# Designing an antibody against the HrpB C-terminal domain protein

The target is a bacterial ATP-dependent RNA helicase HrpB C-terminal domain-containing protein: MCEVLWGMLSYGQQQEVRSIAPSHITVPAGSEIRLEYRLGTEAPVLRVRLQECFGLADTPAVDRGRRPVLMELLSPGFKPVQLTSDLRSFWSGTYFEVRKELRRRYPKHSWPENPLEAEAVRGVQKRR

The starting Fv, with VH and VL each numbered sequentially: VH: QVQLVQSGAEVKKPGSSVKVSCKASGYTSILDIINWVRQAPGQGLEWMGWIIPGNGSPYYNPKFKGRVTITADKSTSTAYMELSSLRSEDTAVYYCARGDLEYSMDYWGQGTTVTVSS VL: DIVMTQSPDSLAVSLGERATINCRSSQSLVGSDGNNLLEWYQQKPGQPPKLLIYKASTRASGVPDRFSGSGSGTDFTLTISSLQAEDVAVYYCFHDISRTPTFGGGTKVEIK

Folding the sequences together gives this model.
């Protein structure tokens, strides 16, 4: 049923639906992360590892950029590190305290001093 | 060593509120997570919500929709859970439990018995 | 929401014998890194719960070797290879893979 209804839309109509309520967001590391939508006025949730978001300056948004998602930023072990809708504020403040702990616990991972200019990765730091 | 100490037992009337405290001592981290879990007499464990006291907003189990408020005071290393509009079925032992980057809940408070009766 | 179903509800086992507890989830508990994000907790009478197993099969510090976890995806098992008197407790599985972490209903283990 859903596939039939989707197929009845023009390409332009399909793109309009995706701009309002995307099923996934692609993060700088290249992962396509499924959004967890909720009923009512609650923002959808994006659960993603912190290191996959280096280079992402602002919180992704749905509804044509009008509705920031709620980000649940995770450790390499998929445990919550931060819950926020204001990623820019996180990078400029709390990230540095979080970085101290993550460097100690995950010394083989990259935790850059400038996360906005760093390469996002899915795994441990590799020698170049 | 991490230790979680909760406030004492409470007896409450239906319709009122209760606020349970959970003080962490020993080594703690900005990344620690405080969970709240309850257990009615003779029943299983029920997750209520969590907070990252160092850097985050709380998140709640939808079952408690609007009745639970979880807060934290970083300066005193204390988390709080407040449950409003109490009913008799809210009679339970309320636990706080600390998690970290490896575990969801590796240290538990002693529990706080809340009894709701007229 | 992910529903966690434990079986049996209760179980009586002779001292030194094997106890097997099952946990089934309504959705996969495999994280994007391939880990099974399933934990087991033990609650002895009158005590708070205690973590036994995390990531489905890794014992927490200080947990005796007779406890082991296995399974993947949606089907998980906690095994006590040789039941001791101090193992009388209720055992709970738990997941945190979604925004609403959930306990299973519990399995009471008793001495036969």

Nothing here is measured in a lab; all structures and effects on binding are a model's predictions.

1. What happens with proline in place of VH Ile30, isoleucine in place of VH Asn55 and threonine in place of VL Ser32? The originals rest against target Glu97, Gln82 and Phe78, respectively. Result: predicted affinity holds about steady, and the starting design remains the baseline. VL Thr32 hydrogen-bonds to target Glu52, while both new VH residues only graze the surface, so gains and losses may cancel.

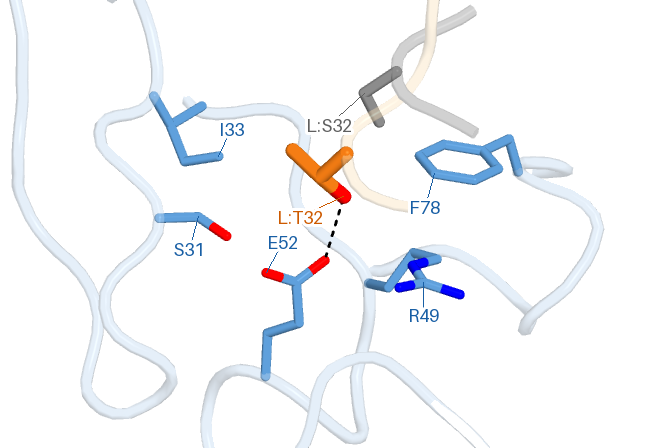
Threonine (new, orange) in place of VL Ser32 (old, gray), with target Arg49, Glu52 and Phe78 in blue. Each close-up shows one of several predicted models, with close polar atoms joined by dashes; the discussion ignores those that don't recur across predictions.

2. How about serine in place of VH Leu31, tyrosine in place of VH Ile52 and leucine in place of VL Ser32? VH Leu31 lies against target Val81, Val98 and Glu101, VH Ile52 against Pro80 and Gln82, and VL Ser32 against Phe78. Result: the design ranks far lower. It has no reliable binding pose, so there are no contacts to read, though losing the hydrophobic packing of VH Leu31 is a plausible cause.

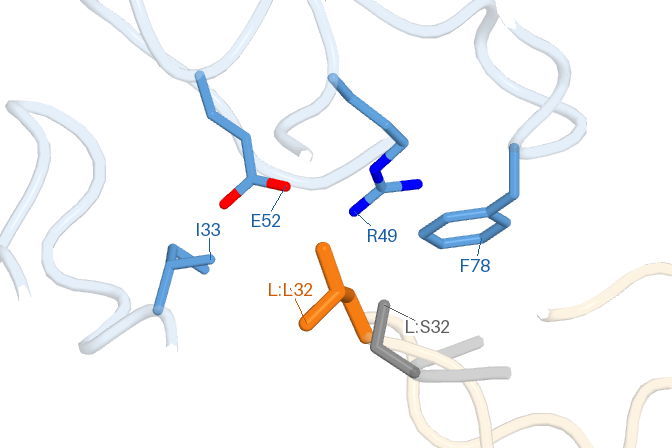
Leucine in place of VL Ser32, near target Ile33, Glu52 and Phe78.

3. What comes of histidine in place of VH Ser29 and phenylalanine in place of both VH Ile52 and VL Ser32? The first brushes target Glu101, the second meets Pro80 and Gln82, and the third Phe78. Result: predicted affinity decreases. VH His29 hydrogen-bonds to target Glu101 and the phenylalanines add Val81 and Arg49, while VH Asn55 slips off target Gln82. These mostly added contacts do not explain the decline.

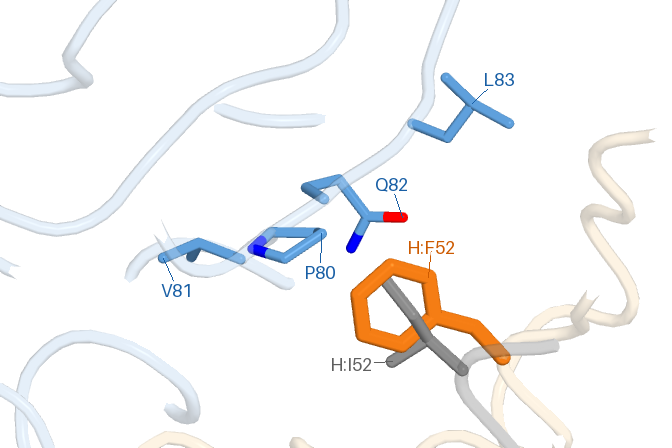
Phenylalanine in place of VH Ile52, beside target Pro80, Val81 and Gln82.

4. What about aspartate in place of VH Leu101, with threonine in place of both VL Asn35 and VL Ser98? The CDR-H3 leucine leans on target Arg105 and Tyr106, the asparagine has no steady partner, and the serine skims target Arg47. Result: this comes out far ahead in the prediction and becomes the baseline. VH Asp101 forms a salt bridge with target Arg105 and hydrogen bonds to Ser75 and Tyr106, and VL Asp33 gains a bridge to target Arg49. The threonines hardly touch, so charge pairing is the likeliest reason, though it is not isolated.

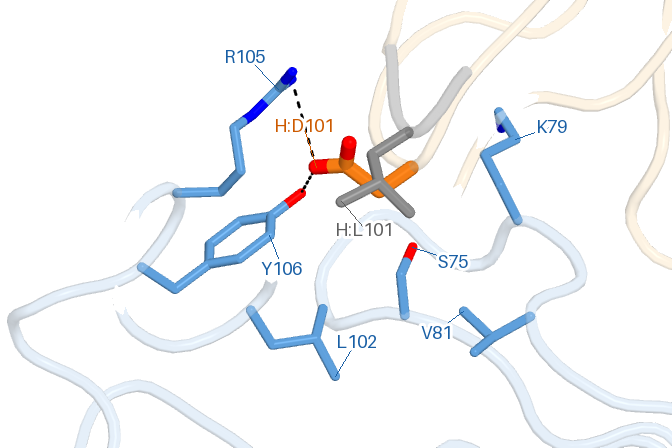
Aspartate in place of VH Leu101, with target Ser75, Arg105 and Tyr106.

5. How does the design fare with leucine in place of VH Asp101, glycine in place of VL Asp96 and proline in place of VL Arg99? The old residues form salt bridges with target Arg105, Lys79 and Glu72, respectively. Result: predicted affinity decreases sharply. VH Leu101 keeps the backbone hydrogen bonds, but those bridges vanish, as does the bond from VL Ile97 to target Arg47. Packing apparently cannot make up for the lost polar contacts.

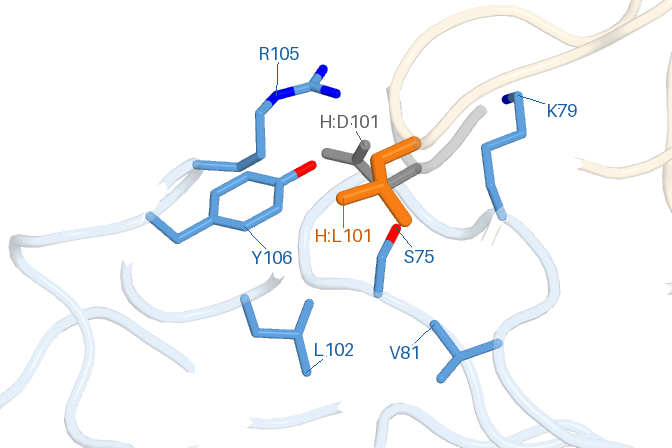
Leucine in place of VH Asp101, with target Ser75, Arg105 and Tyr106.

6. What follows from glycine in place of VH Leu31, threonine in place of VL Ser32 and methionine in place of VL Leu37? The first contacts target Val81, Glu101 and Leu102, the second hydrogen-bonds to Glu52, and the third sits against Phe78. Result: it falls far behind in the prediction. The antibody cannot be placed with confidence. VL Thr32 is tolerated in trial 1, which points suspicion toward the other replacements, especially the missing VH leucine.

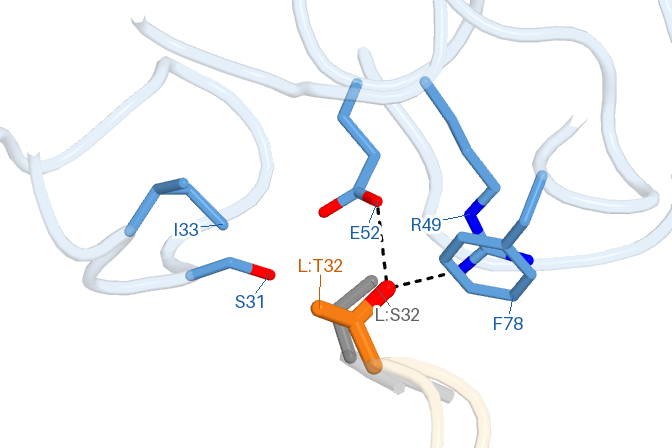
Threonine in place of VL Ser32, near target Arg49, Glu52 and Phe78.

7. What is the effect of proline in place of VH Ile30, glutamate in place of VH Asp100 and phenylalanine in place of VL Thr98? The isoleucine meets the target helix at Glu97, Val98 and Glu101, the aspartate pairs with Arg105, and the threonine grazes Glu36 and Arg47. Result: the variant ranks much lower. VH Glu100 loses the salt bridge, and neighboring VH Asp101 loses contacts with target Ser75 and Tyr106. The longer acid may unsettle CDR-H3, though VH Pro30 also covers less of the helix.

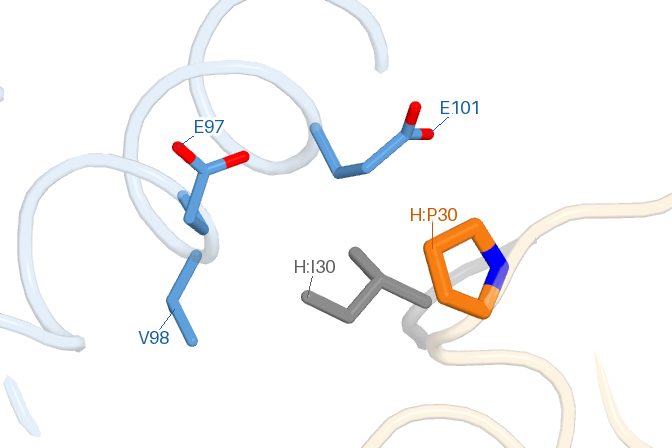
Proline in place of VH Ile30, facing target Glu97, Val98 and Glu101.

8. How about serine in place of VH Leu31, leucine in place of VL Asp33 and glutamate in place of VL Thr100? The first touches target Val81, Glu101 and Leu102, the second bridges to Arg49 beside Phe78, and the third hydrogen-bonds to Arg38. Result: predicted affinity decreases steeply. No dependable pose emerges. A small residue at VH 31 is again suspect, as is removing the acid facing target Arg49.

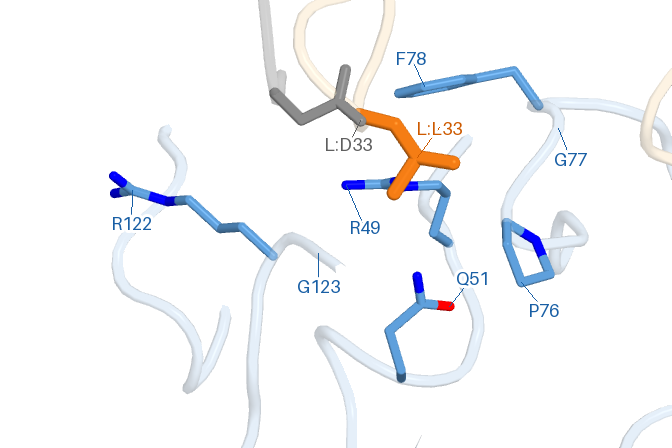
Leucine in place of VL Asp33, overlaid on the baseline pose near target Arg49 and Phe78.

9. What happens with leucine in place of VH Ile52, isoleucine in place of VH Tyr103 and glutamate in place of VL Asp96? VH Ile52 covers target Pro80 and Val81, while target Lys79 brushes the tyrosine and pairs with the aspartate. Result: the design ranks about level, and the baseline stays. VH Leu52 keeps its partners and adds target Gln82. VL Glu96 loses the salt bridge, which seems either dispensable or compensated.

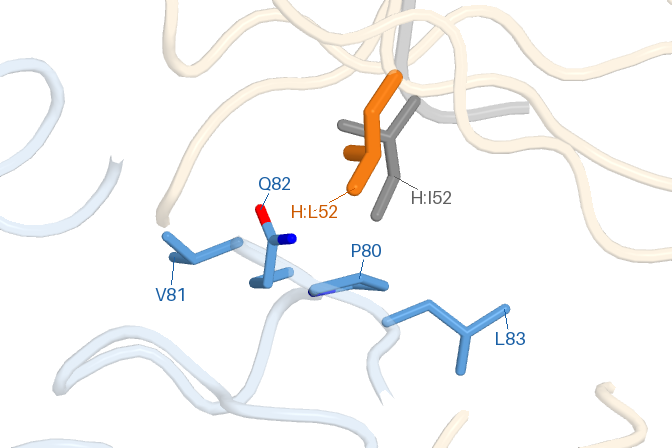
Leucine in place of VH Ile52, beside target Pro80, Val81 and Gln82.

10. What comes of threonine in place of VH Pro58 and isoleucine in place of both VH Tyr103 and VL Leu37? The VH residues lightly touch target Leu83 and Lys79, respectively, and the leucine rests on Phe78. Result: predicted affinity increases, and all three replacements enter the baseline. Their own contacts look unchanged, but VH Ser57 gains a hydrogen bond to the backbone of target Leu83, and VH Glu102 settles against target Tyr106. The benefit may come through these neighbors.

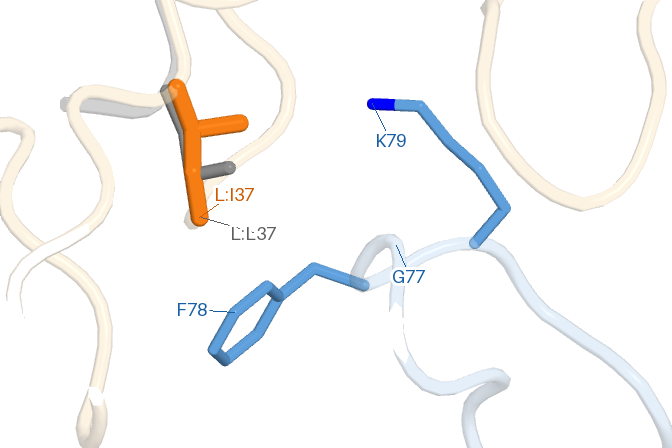
Isoleucine in place of VL Leu37, with target Gly77, Phe78 and Lys79.

11. What about threonine in place of VH Ser57, proline in place of VH Thr58 and leucine in place of VH Asp101? The first hydrogen-bonds to target Leu83, the second grazes it, and the third engages Ser75, Arg105 and Tyr106. Result: this comes out behind in the prediction. Packing persists, but the bond to target Leu83, the bridge to Arg105 and the side-chain bond to Tyr106 disappear, probably accounting for the setback.

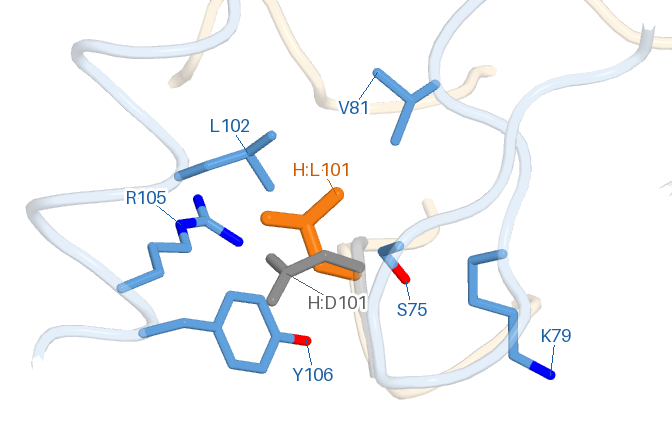
Leucine in place of VH Asp101, near target Ser75, Arg105 and Tyr106.

12. How does the design fare with threonine in place of VH Asn55, leucine in place of VH Glu102 and serine in place of VL Asp96? The VH residues hydrogen-bond to target Val81 and Tyr106, respectively, and the aspartate pairs with Lys79. Result: predicted affinity is essentially unchanged, so the baseline stands. Both VH hydrogen bonds go, while VL Ser96 hydrogen-bonds to target Lys79. A neutral polar group appears sufficient there.

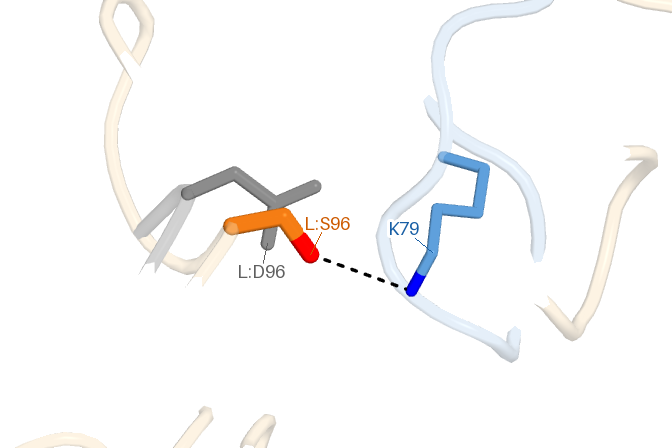
Serine in place of VL Asp96, next to target Lys79.

13. What follows from glutamate in place of VH Asp101, tryptophan in place of VL Asp33 and proline in place of VL Thr35? The aspartates bridge to target Arg105 and Arg49, respectively, and the threonine skims Phe78. Result: the variant ranks lower. VH Glu101 keeps its bridge but loses the side-chain bond to target Tyr106, and VL Trp33 finds no stable partner. Either loss could outweigh the new packing of VL Pro35 against target Phe78.

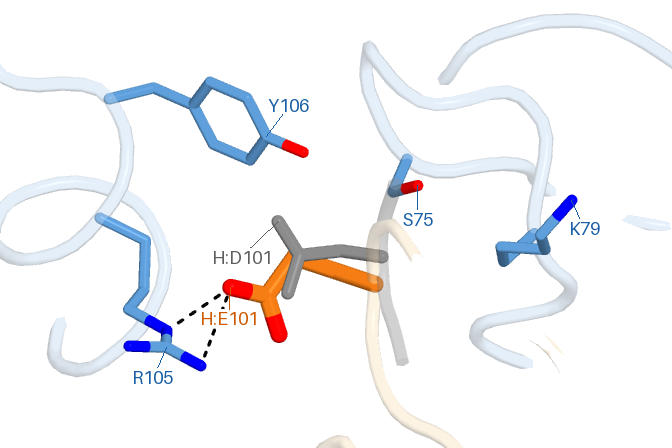
Glutamate in place of VH Asp101, with target Ser75, Arg105 and Tyr106.

14. What is the effect of glycine in place of VH Asp100, leucine in place of VL Ser32 and threonine in place of VL Arg99? The aspartate pairs with target Arg105, the serine bonds to Glu52, and the arginine bridges to Glu72 while sitting near the similarly charged Arg38. Result: the prediction is roughly a tie, leaving the baseline alone. VL Thr99 hydrogen-bonds to target Glu36, VL Leu32 meets target Ile33, and VH Ser29 picks up target Arg105. These contacts and reduced repulsion may offset the lost bridges.

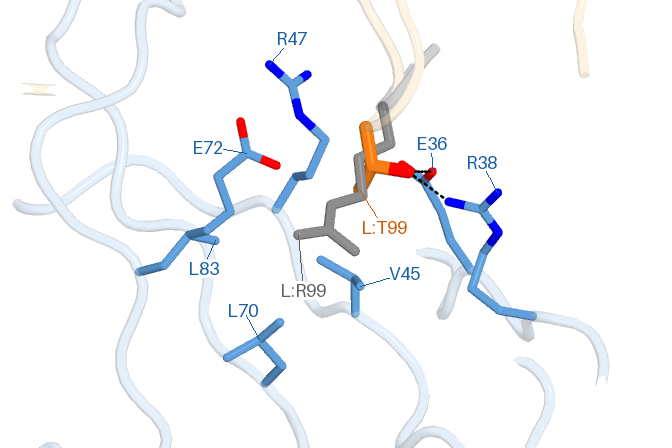
Threonine in place of VL Arg99, among target Glu36, Arg38 and Glu72.

15. How about alanine in place of VH Leu31, glutamate in place of VH Asp100 and threonine in place of VL Asp33? The leucine nestles against target Val81, Glu101 and Leu102, and the aspartates pair with Arg105 and Arg49. Result: it comes out far behind in the prediction. No trustworthy pose is found. All three positions figure in earlier declines, so the blame cannot be assigned to one.

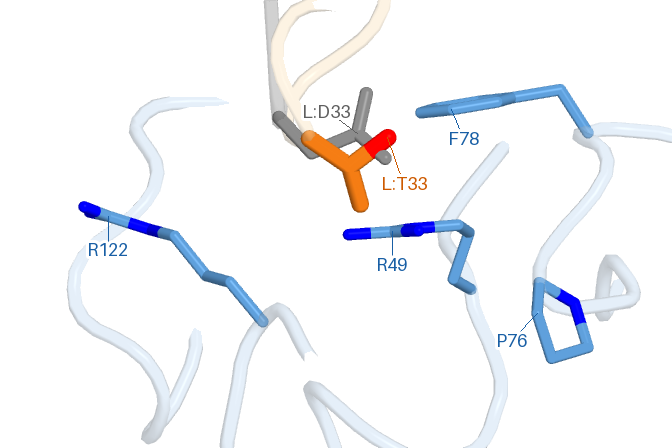
Threonine in place of VL Asp33, overlaid on the baseline pose near target Arg49 and Phe78.

16. What happens with proline in place of VL Gln27, tryptophan in place of VL Ile97 and serine in place of VL Arg99? The glutamine has no steady contact, the isoleucine makes a backbone hydrogen bond to target Arg47, and the arginine pairs with Glu72 close to Arg38. Result: the design ranks higher and becomes the baseline. VL Ser99 hydrogen-bonds to target Glu36, VL Trp97 keeps the backbone bond, VL Pro27 stays clear, and VH Tyr59 reaches target Val45. Removing a bulky positive residue may help, but trial 14 does that without a net gain, so the other replacements may matter too.

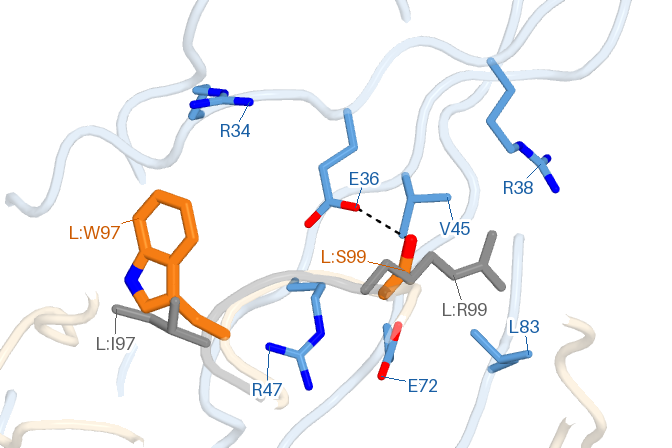
Serine in place of VL Arg99 and tryptophan in place of VL Ile97, with target Glu36, Arg38 and Arg47.

The best design combines the replacements of trials 4, 10 and 16, and ranks far higher than the start: VH: QVQLVQSGAEVKKPGSSVKVSCKASGYTSILDIINWVRQAPGQGLEWMGWIIPGNGSTYYNPKFKGRVTITADKSTSTAYMELSSLRSEDTAVYYCARGDDEISMDYWGQGTTVTVSS VL: DIVMTQSPDSLAVSLGERATINCRSSPSLVGSDGTNILEWYQQKPGQPPKLLIYKASTRASGVPDRFSGSGSGTDFTLTISSLQAEDVAVYYCFHDWTSTPTFGGGTKVEIK

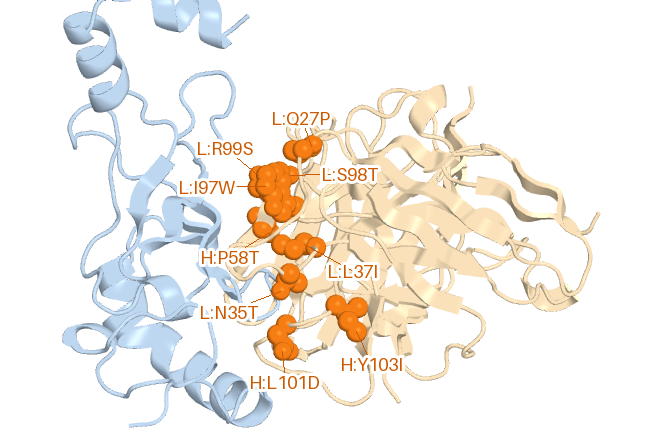
The final complex, with the target pale blue, the binder pale orange and side chains that differ from the start as orange spheres.

What does this target want from a binder? Because replacements come in groups, each preference is an inference. The predictions favor short acids facing its arginines: aspartate at VH 101 for target Arg105 and Tyr106, and at VL 33 for target Arg49. They also favor aliphatic side chains on its hydrophobic patches: leucine at VH 31 by target Leu102, isoleucine or leucine at VH 52 over target Pro80, and the same at VL 37 against target Phe78. Serines at VH 57 and VL 99 suit hydrogen bonding to the target's Leu83 backbone and Glu36, while VL 96 accepts an acid or serine.

The predictions argue most against shrinking VH Leu31, since every design that does so lacks a reliable pose. Designs that give up VH Asp101 or VL Asp33, put an aromatic ring at VH 52, or lengthen VH Asp100 to glutamate also consistently rank lower.